Q: A binder here has to cover exposed aromatic and aliphatic side chains while accommodating the polar groups around them. The target is the ribosomal silencing factor RsfS from Liquorilactobacillus, and the binder is a 92-residue miniprotein.

Target: MKNLKLLKTIVNAADDKHAEDIVILDVQQLTAVADQFVIMQADSQRQVQAIAEEIEEKVTAEDYQISQIDGKNSKSWVLIDLGDVIVHIFQTETRKFYNLEKLWSQAPQLDLGQLTE

Starting binder: MSERFLELFKEGVDRVLEGAEEGLEPSLIKSVAESVAAPVEQEFGEKGMERMAEALNKVVKIAENGERITEKEKEEYMKELEKVLKEIEAAQ

Co-folded model of the target and the binder:
Amino acid sequence: MKNLKLLKTIVNAADDKHAEDIVILDVQQLTAVADQFVIMQADSQRQVQAIAEEIEEKVTAEDYQISQIDGKNSKSWVLIDLGDVIVHIFQTETRKFYNLEKLWSQAPQLDLGQLTE
Amino acid sequence: MSERFLELFKEGVDRVLEGAEEGLEPSLIKSVAESVAAPVEQEFGEKGMERMAEALNKVVKIAENGERITEKEKEEYMKELEKVLKEIEAAQ
Repeated sequence: MKNLKLLKTIVNAADDKHAEDIVILDVQQLTAVADQFVIMQADSQRQVQAIAEEIEEKVTAEDYQISQIDGKNSKSWVLIDLGDVIVHIFQTETRKFYNLEKLWSQAPQLDLGQLTE
Repeated sequence: MSERFLELFKEGVDRVLEGAEEGLEPSLIKSVAESVAAPVEQEFGEKGMERMAEALNKVVKIAENGERITEKEKEEYMKELEKVLKEIEAAQ
């Protein structure tokens, strides 16, 4: 699995802040934008922010470079661009509205159990 | 093109335009636009995708300028983007 260590860092950080319904889409064969999208949700804007801050802290501690973080002001949708991996953190209703998984329905979903060694 | 592809395309374009009307941050609108453009490459190839991405970027640039589209403009952009898709199909 490409980017396994980075994906594990992201998922563990998200789990530490109780992100819900984490989905990893393998988009390598569908777009040049990234290798994977990691999509997750939280019930409140405060929790979305807490998840984003934890992911930022943990990936930076592992010396990964963050290209861009967007949406921090609204906190209903935060995007963290790590180059090969893009993280999408949604408030629950915002995830339902944009429904990125449906737009990317041809992408294989990676099993989170494969992130355990 | 299949009717399912057209419906998914319209749904994605609607989300781009809704974001532009509501004042979603430009990079987030761009992310939705990329989600619309990528299936066009799978269906019609790289040149079709590039033309669709260029058309979608007009909407993203409005948001980058700190502006929002109106409800009337949403309807106009939807029709324009559907027309671009049909032109891409016809060029195959």

What kind of evidence do we have?

A: Every structure and outcome here is computed by a structure prediction model, and none is measured. Each variant is compared with the template, the best design up to that point.

Q: Binder Val32, in helix 2, rests against the target's Trp77 and Tyr98. What does V32M do?

A: Predicted affinity is lower. Methionine reaches the same rings, so its extra length gains no partner, and its flexibility may make it costlier to hold still.

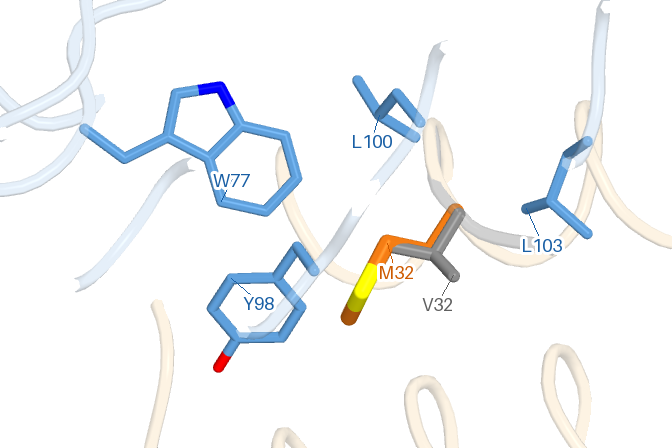
V32M beside target Trp77 and Tyr98, with the old side chain gray, the new one orange and target residues blue. In every panel, a dashed line is a polar contact in that particular model; only those that persist from model to model count as bonds in the text.

Q: Leu24, in a binder loop, touches those rings too, and binder Gln42 touches target Leu30. What about L24M with Q42H?

A: The variant is far less likely to bind, by the model. Met24 keeps both rings, His42 trades Leu30 for a hydrogen bond to target Gln106, and binder Glu11 stops packing against target Lys102. The new bond apparently cannot offset the losses, though neither mutation is isolated.

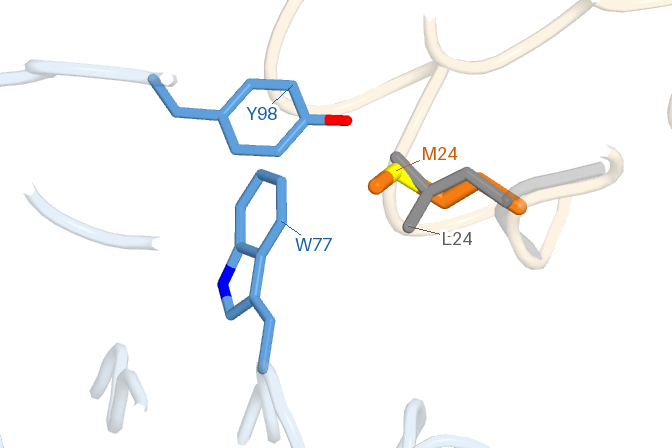
L24M with target Trp77 and Tyr98.

Q: Arg15, in binder helix 1, lies against target Phe97 and Tyr98 and hydrogen-bonds to the Phe97 backbone. How does R15Y fare?

A: Predicted affinity is much lower, and the model cannot place the binder reliably. A rigid ring probably cannot copy arginine's way of lying along aromatics while its tip reaches the backbone.

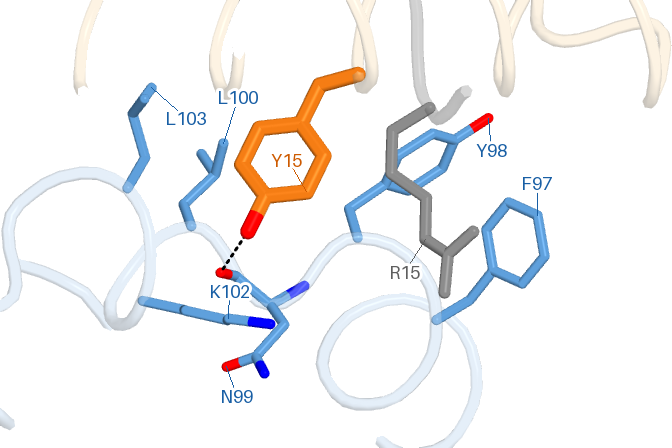
R15Y near target Phe97 and Tyr98.

Q: Next, L24I alters the loop contact with target Trp77 and Tyr98, and E34F replaces a helix 2 glutamate touching target Val33. The result?

A: Much lower predicted affinity. Both new side chains keep the old partners, while binder Glu11 again loses its packing with target Lys102. The contacts do not reveal which mutation is responsible.

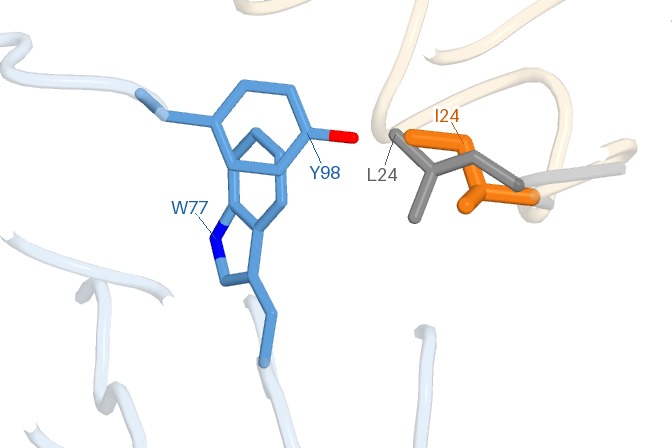
L24I with target Trp77 and Tyr98.

Q: Ala38, in binder helix 2, sits against target Trp104. What happens with A38V?

A: By the model, binding is far less likely. Valine still meets Trp104, but binder Glu11 no longer packs against target Lys102. Extra bulk in a close fit may nudge the binder away.

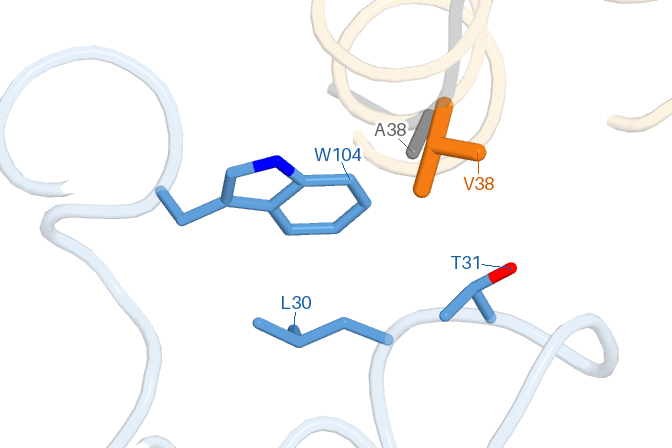
A38V near target Leu30 and Trp104.

Q: And A38L, at that same contact with target Trp104?

A: Predicted affinity is again much lower, although leucine touches target Leu30 as well as Trp104. Leucine suits helices well, so the two results together suggest a shortage of room.

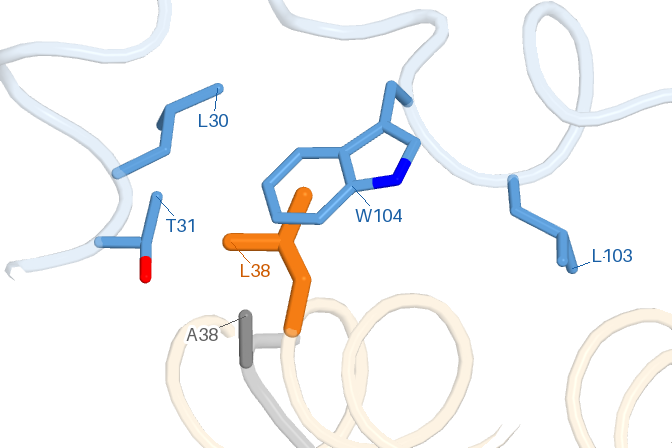
A38L among target Leu30, Leu103 and Trp104.

Q: Binder Leu28, in helix 2, covers target Trp77 and Leu79. What does L28D give?

A: A variant far less likely to bind, by the model, with no dependable placement. In this template, aspartate presumably removes hydrophobic cover and brings a negative charge near target Asp70.

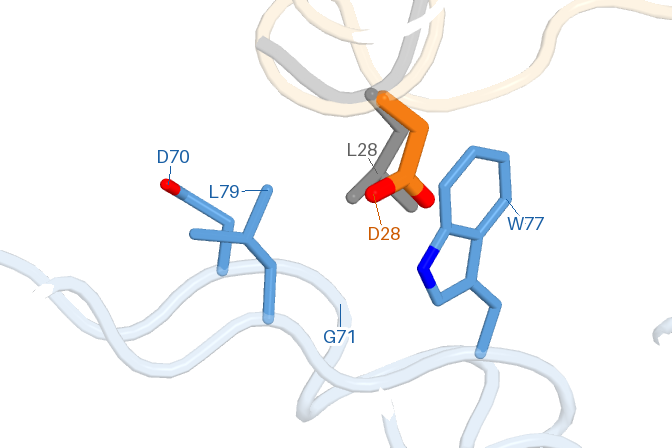
L28D, overlaid on the template's pose, near target Asp70, Trp77 and Leu79.

Q: Arg4, in binder helix 1, only grazes target Ser105. What about R4E?

A: Predicted affinity is higher, and the template now carries R4E. Glu4 has no consistent target contact, so contacts do not explain the gain. A negative charge near the start of a helix may help stabilize it.

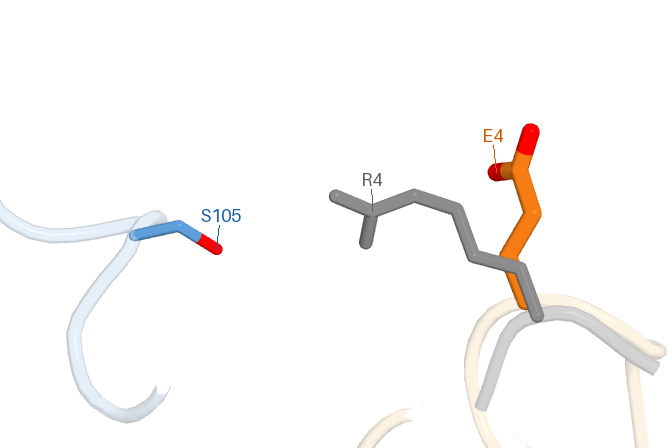
R4E beside target Ser105.

Q: Now L28D, replacing the leucine over target Trp77 and Leu79, comes with P39F, at a helix 2 proline with no steady target partner. What follows?

A: Predicted affinity is much higher, and both mutations join the template. The binder settles in a different position. Its Phe39 lies against target Leu103 and Trp104, while Asp28 hydrogen-bonds to target Ser76 and touches Trp77 and Tyr98. Binder Leu24 moves from those rings to target Phe97, and binder Ser31 and Glu25 gain target Trp77 and Ser74, respectively.

Replacing proline plausibly regularizes the helix and adds a hydrophobic anchor, letting aspartate find a polar partner it lacked before. P39F is not tested alone, so the aspartate's share is unknown.

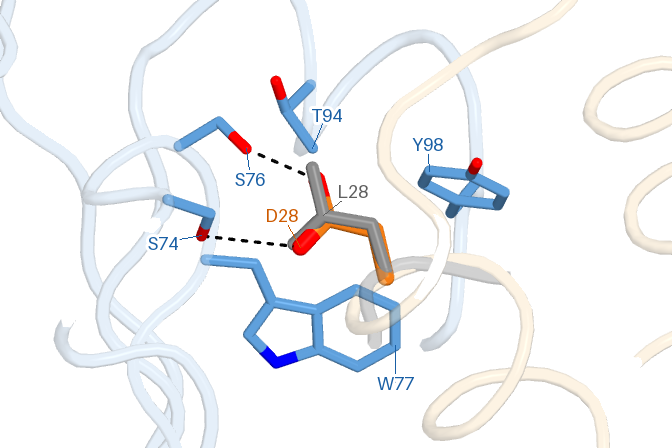
L28D near target Ser76, Trp77 and Tyr98, with the old binder overlaid on the new pose.

Q: Binder Ser31 now touches target Trp77. How does S31F turn out?

A: It is much less likely to bind, by the model. The ring reaches target Phe37, Trp77, Leu79, His88 and Leu100, and binder Glu34 is no longer close to the like charge of target Asp70. Both look favorable, so the contacts leave the drop unexplained; crowding is one possibility.

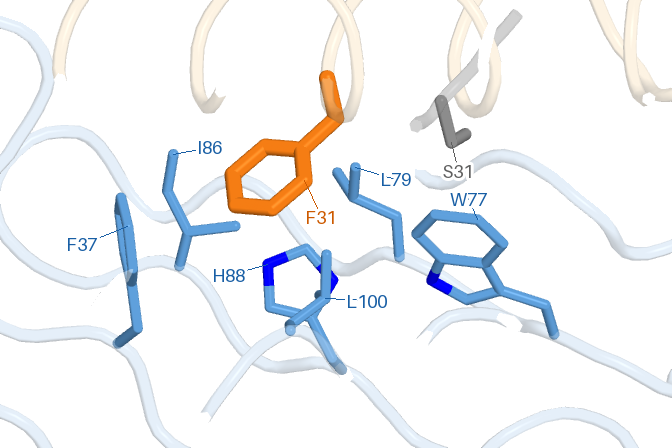
S31F among target Phe37, Trp77, Leu79, His88 and Leu100.

Q: Binder Arg15 still bonds to the target's Phe97 backbone, and Ala38 touches target Val33 and Trp104. What about R15Q with A38G?

A: Predicted affinity falls steeply, and the binder's position becomes uncertain. Glutamine lacks arginine's reach and charge, while glycine removes a methyl contact and tends to loosen helices. Either could be responsible.

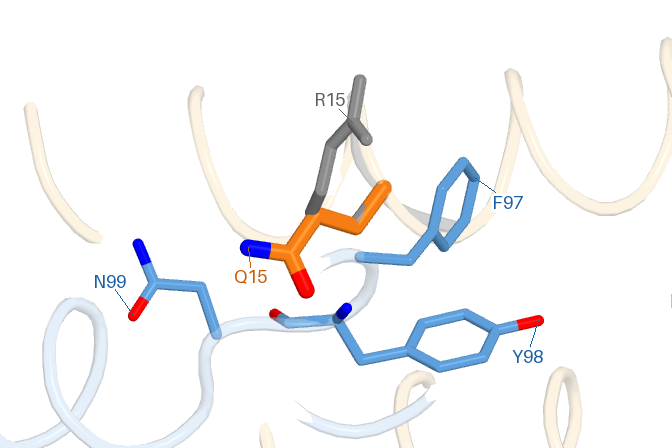
R15Q, overlaid on the template's pose, near target Phe97 and Tyr98.

Q: R15L changes that arginine again, alongside Q42N, where the binder's glutamine touches target Leu30 and their backbones share a hydrogen bond. The outcome?

A: Binding is far less likely, by the model, and no clear arrangement emerges. Leucine cannot donate a side-chain hydrogen bond, and the shorter asparagine may cover Leu30 poorly. Their effects cannot be separated.

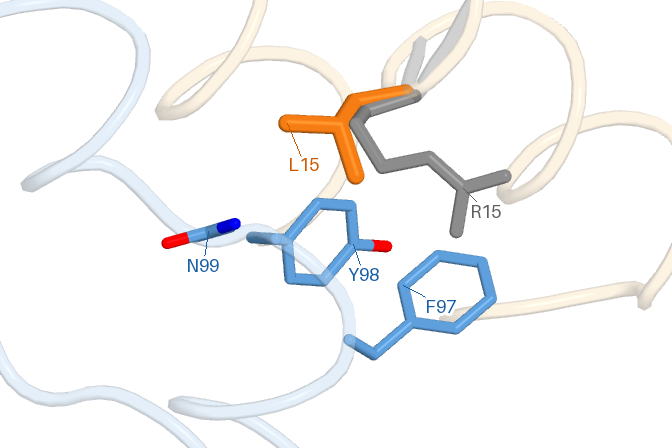
R15L, overlaid on the template's pose, near target Phe97 and Tyr98.

Q: Leu8, in binder helix 1, contacts target Lys102 and Gln106. What does L8Y do?

A: It leaves predicted affinity much lower. The binder shifts, and Tyr8 finds no lasting partner. The broad ring may not fit where leucine nestles against those flexible side chains.

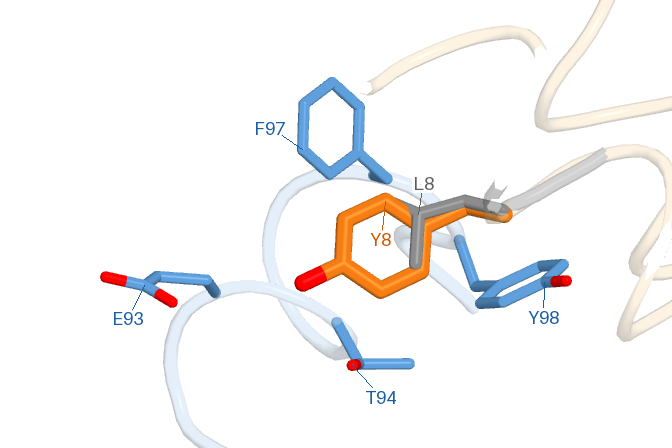
L8Y near target Phe97 and Tyr98, with the old binder overlaid on the new pose.

Q: Binder Asp28 bonds to target Ser76, while binder Glu41 hydrogen-bonds to target Thr31 and the Ala32 backbone. What about D28Q with E41W?

A: Predicted affinity is far lower. The binder moves, with Gln28 touching target Asp70 and bonding to the Trp77 backbone, and Trp41 resting on target Leu30. Binder Leu24 returns to target Trp77 and Tyr98, and Glu25 approaches the like charge of target Asp70. Losing the original hydrogen bonds at both ends of the helix probably unseats it, though neither mutation is isolated.

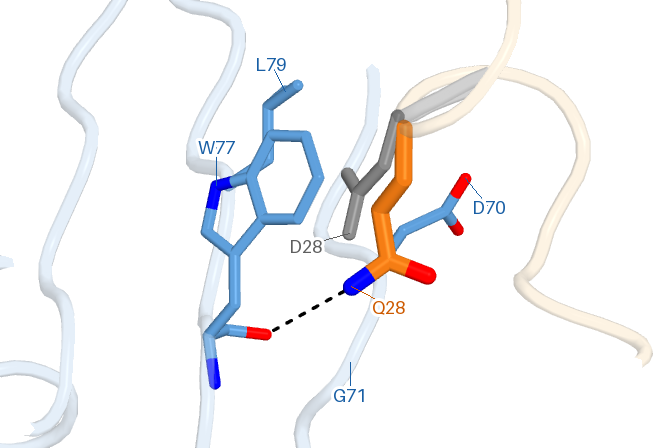
D28Q near target Asp70 and Trp77, with the old binder overlaid on the new pose.

Q: Binder Phe39 lies against target Leu103 and Trp104. How does F39G fare?

A: The model finds it far less likely to bind and cannot settle on a placement. This supports Phe39 as an anchor, although glycine may also weaken the helix.

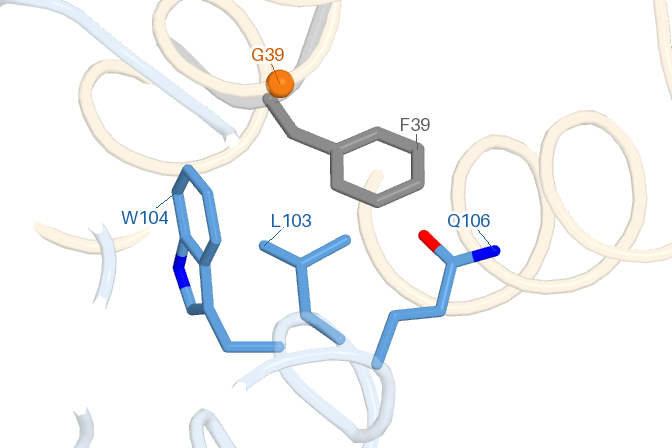
F39G, overlaid on the template's pose, near target Leu103 and Trp104.

Q: Ser35, in binder helix 2, hydrogen-bonds to target Trp104. And S35T?

A: Predicted affinity drops sharply, with no reliable bound structure. Threonine keeps the hydroxyl, so its added methyl may crowd the site or turn that hydroxyl away.

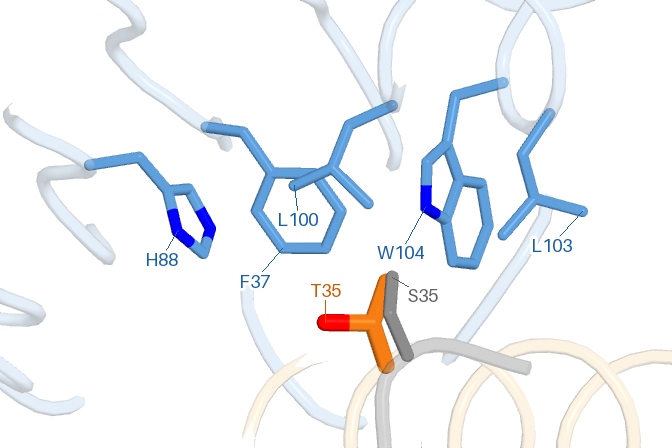
S35T, overlaid on the template's pose, near target Leu100, Leu103 and Trp104.

Q: Binder Glu4 now touches target Gln106, and Leu8 touches both Gln106 and Lys102. What do E4R and L8F do together?

A: They make binding much less likely, by the model, and leave the placement unresolved. One undoes an earlier gain and the other puts a ring where tyrosine fared poorly, so both may contribute.

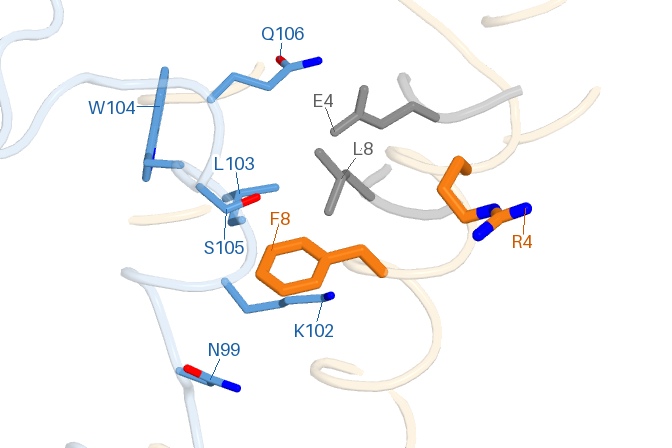
L8F and E4R, overlaid on the template's pose, near target Lys102 and Gln106.

Q: Binder Leu24 touches target Phe97, and binder Val32 meets target Trp77 and Tyr98. What about L24W with V32R?

A: Predicted affinity is much lower, and the model has no firm position for the binder. Arginine brings length and charge into a compact hydrophobic contact, and tryptophan may crowd the loop; either could explain it.

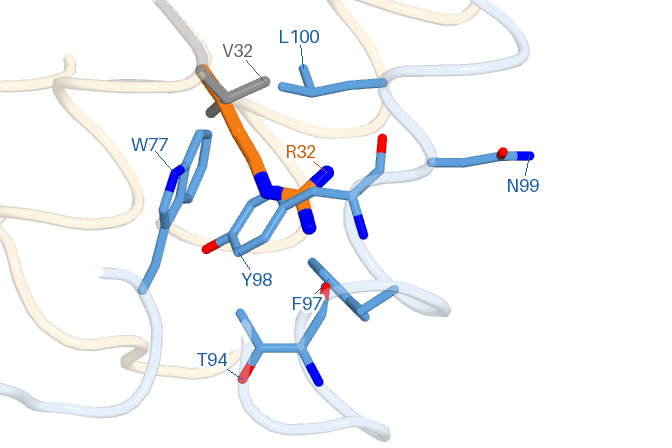
V32R, overlaid on the template's pose, near target Trp77 and Tyr98.

Q: Which design is best overall, and what does this target want?

A: The one carrying R4E, L28D and P39F, with a confidently modelled interface and much higher predicted affinity than the start.

Final binder: MSEEFLELFKEGVDRVLEGAEEGLEPSDIKSVAESVAAFVEQEFGEKGMERMAEALNKVVKIAENGERITEKEKEEYMKELEKVLKEIEAAQ

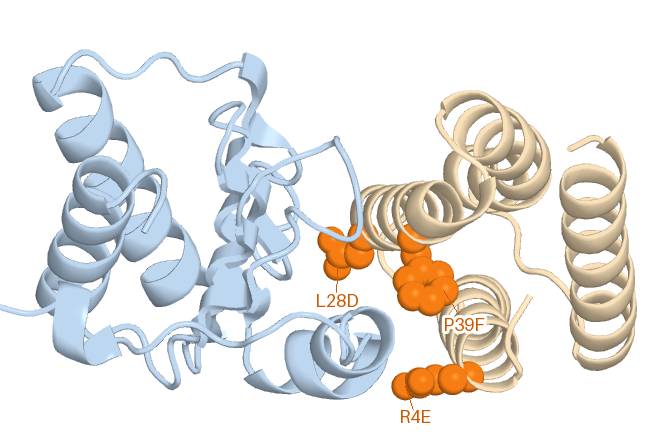
The final complex, with the target pale blue, the binder pale orange and side chains that differ from the start as orange spheres.

The predictions favor a binder that covers the target's aromatic residues with closely fitted side chains: Arg15 along Phe97 and Tyr98, Val32 against Trp77 and Tyr98, and Phe39 against Leu103 and Trp104. They favor small binder residues at Ser31, Ser35 and Ala38, leucine at position 8 and glutamate at position 4. Binder Asp28 and Glu41 supply hydrogen bonds at the edges, though their separate worth is untested and Asp28 is favored only alongside Phe39.

The things to avoid, by the model, are replacing the binder's Arg15, stripping its Phe39, and enlarging its residues at 8, 31, 32, 35 or 38, even when the larger side chain touches more of the target.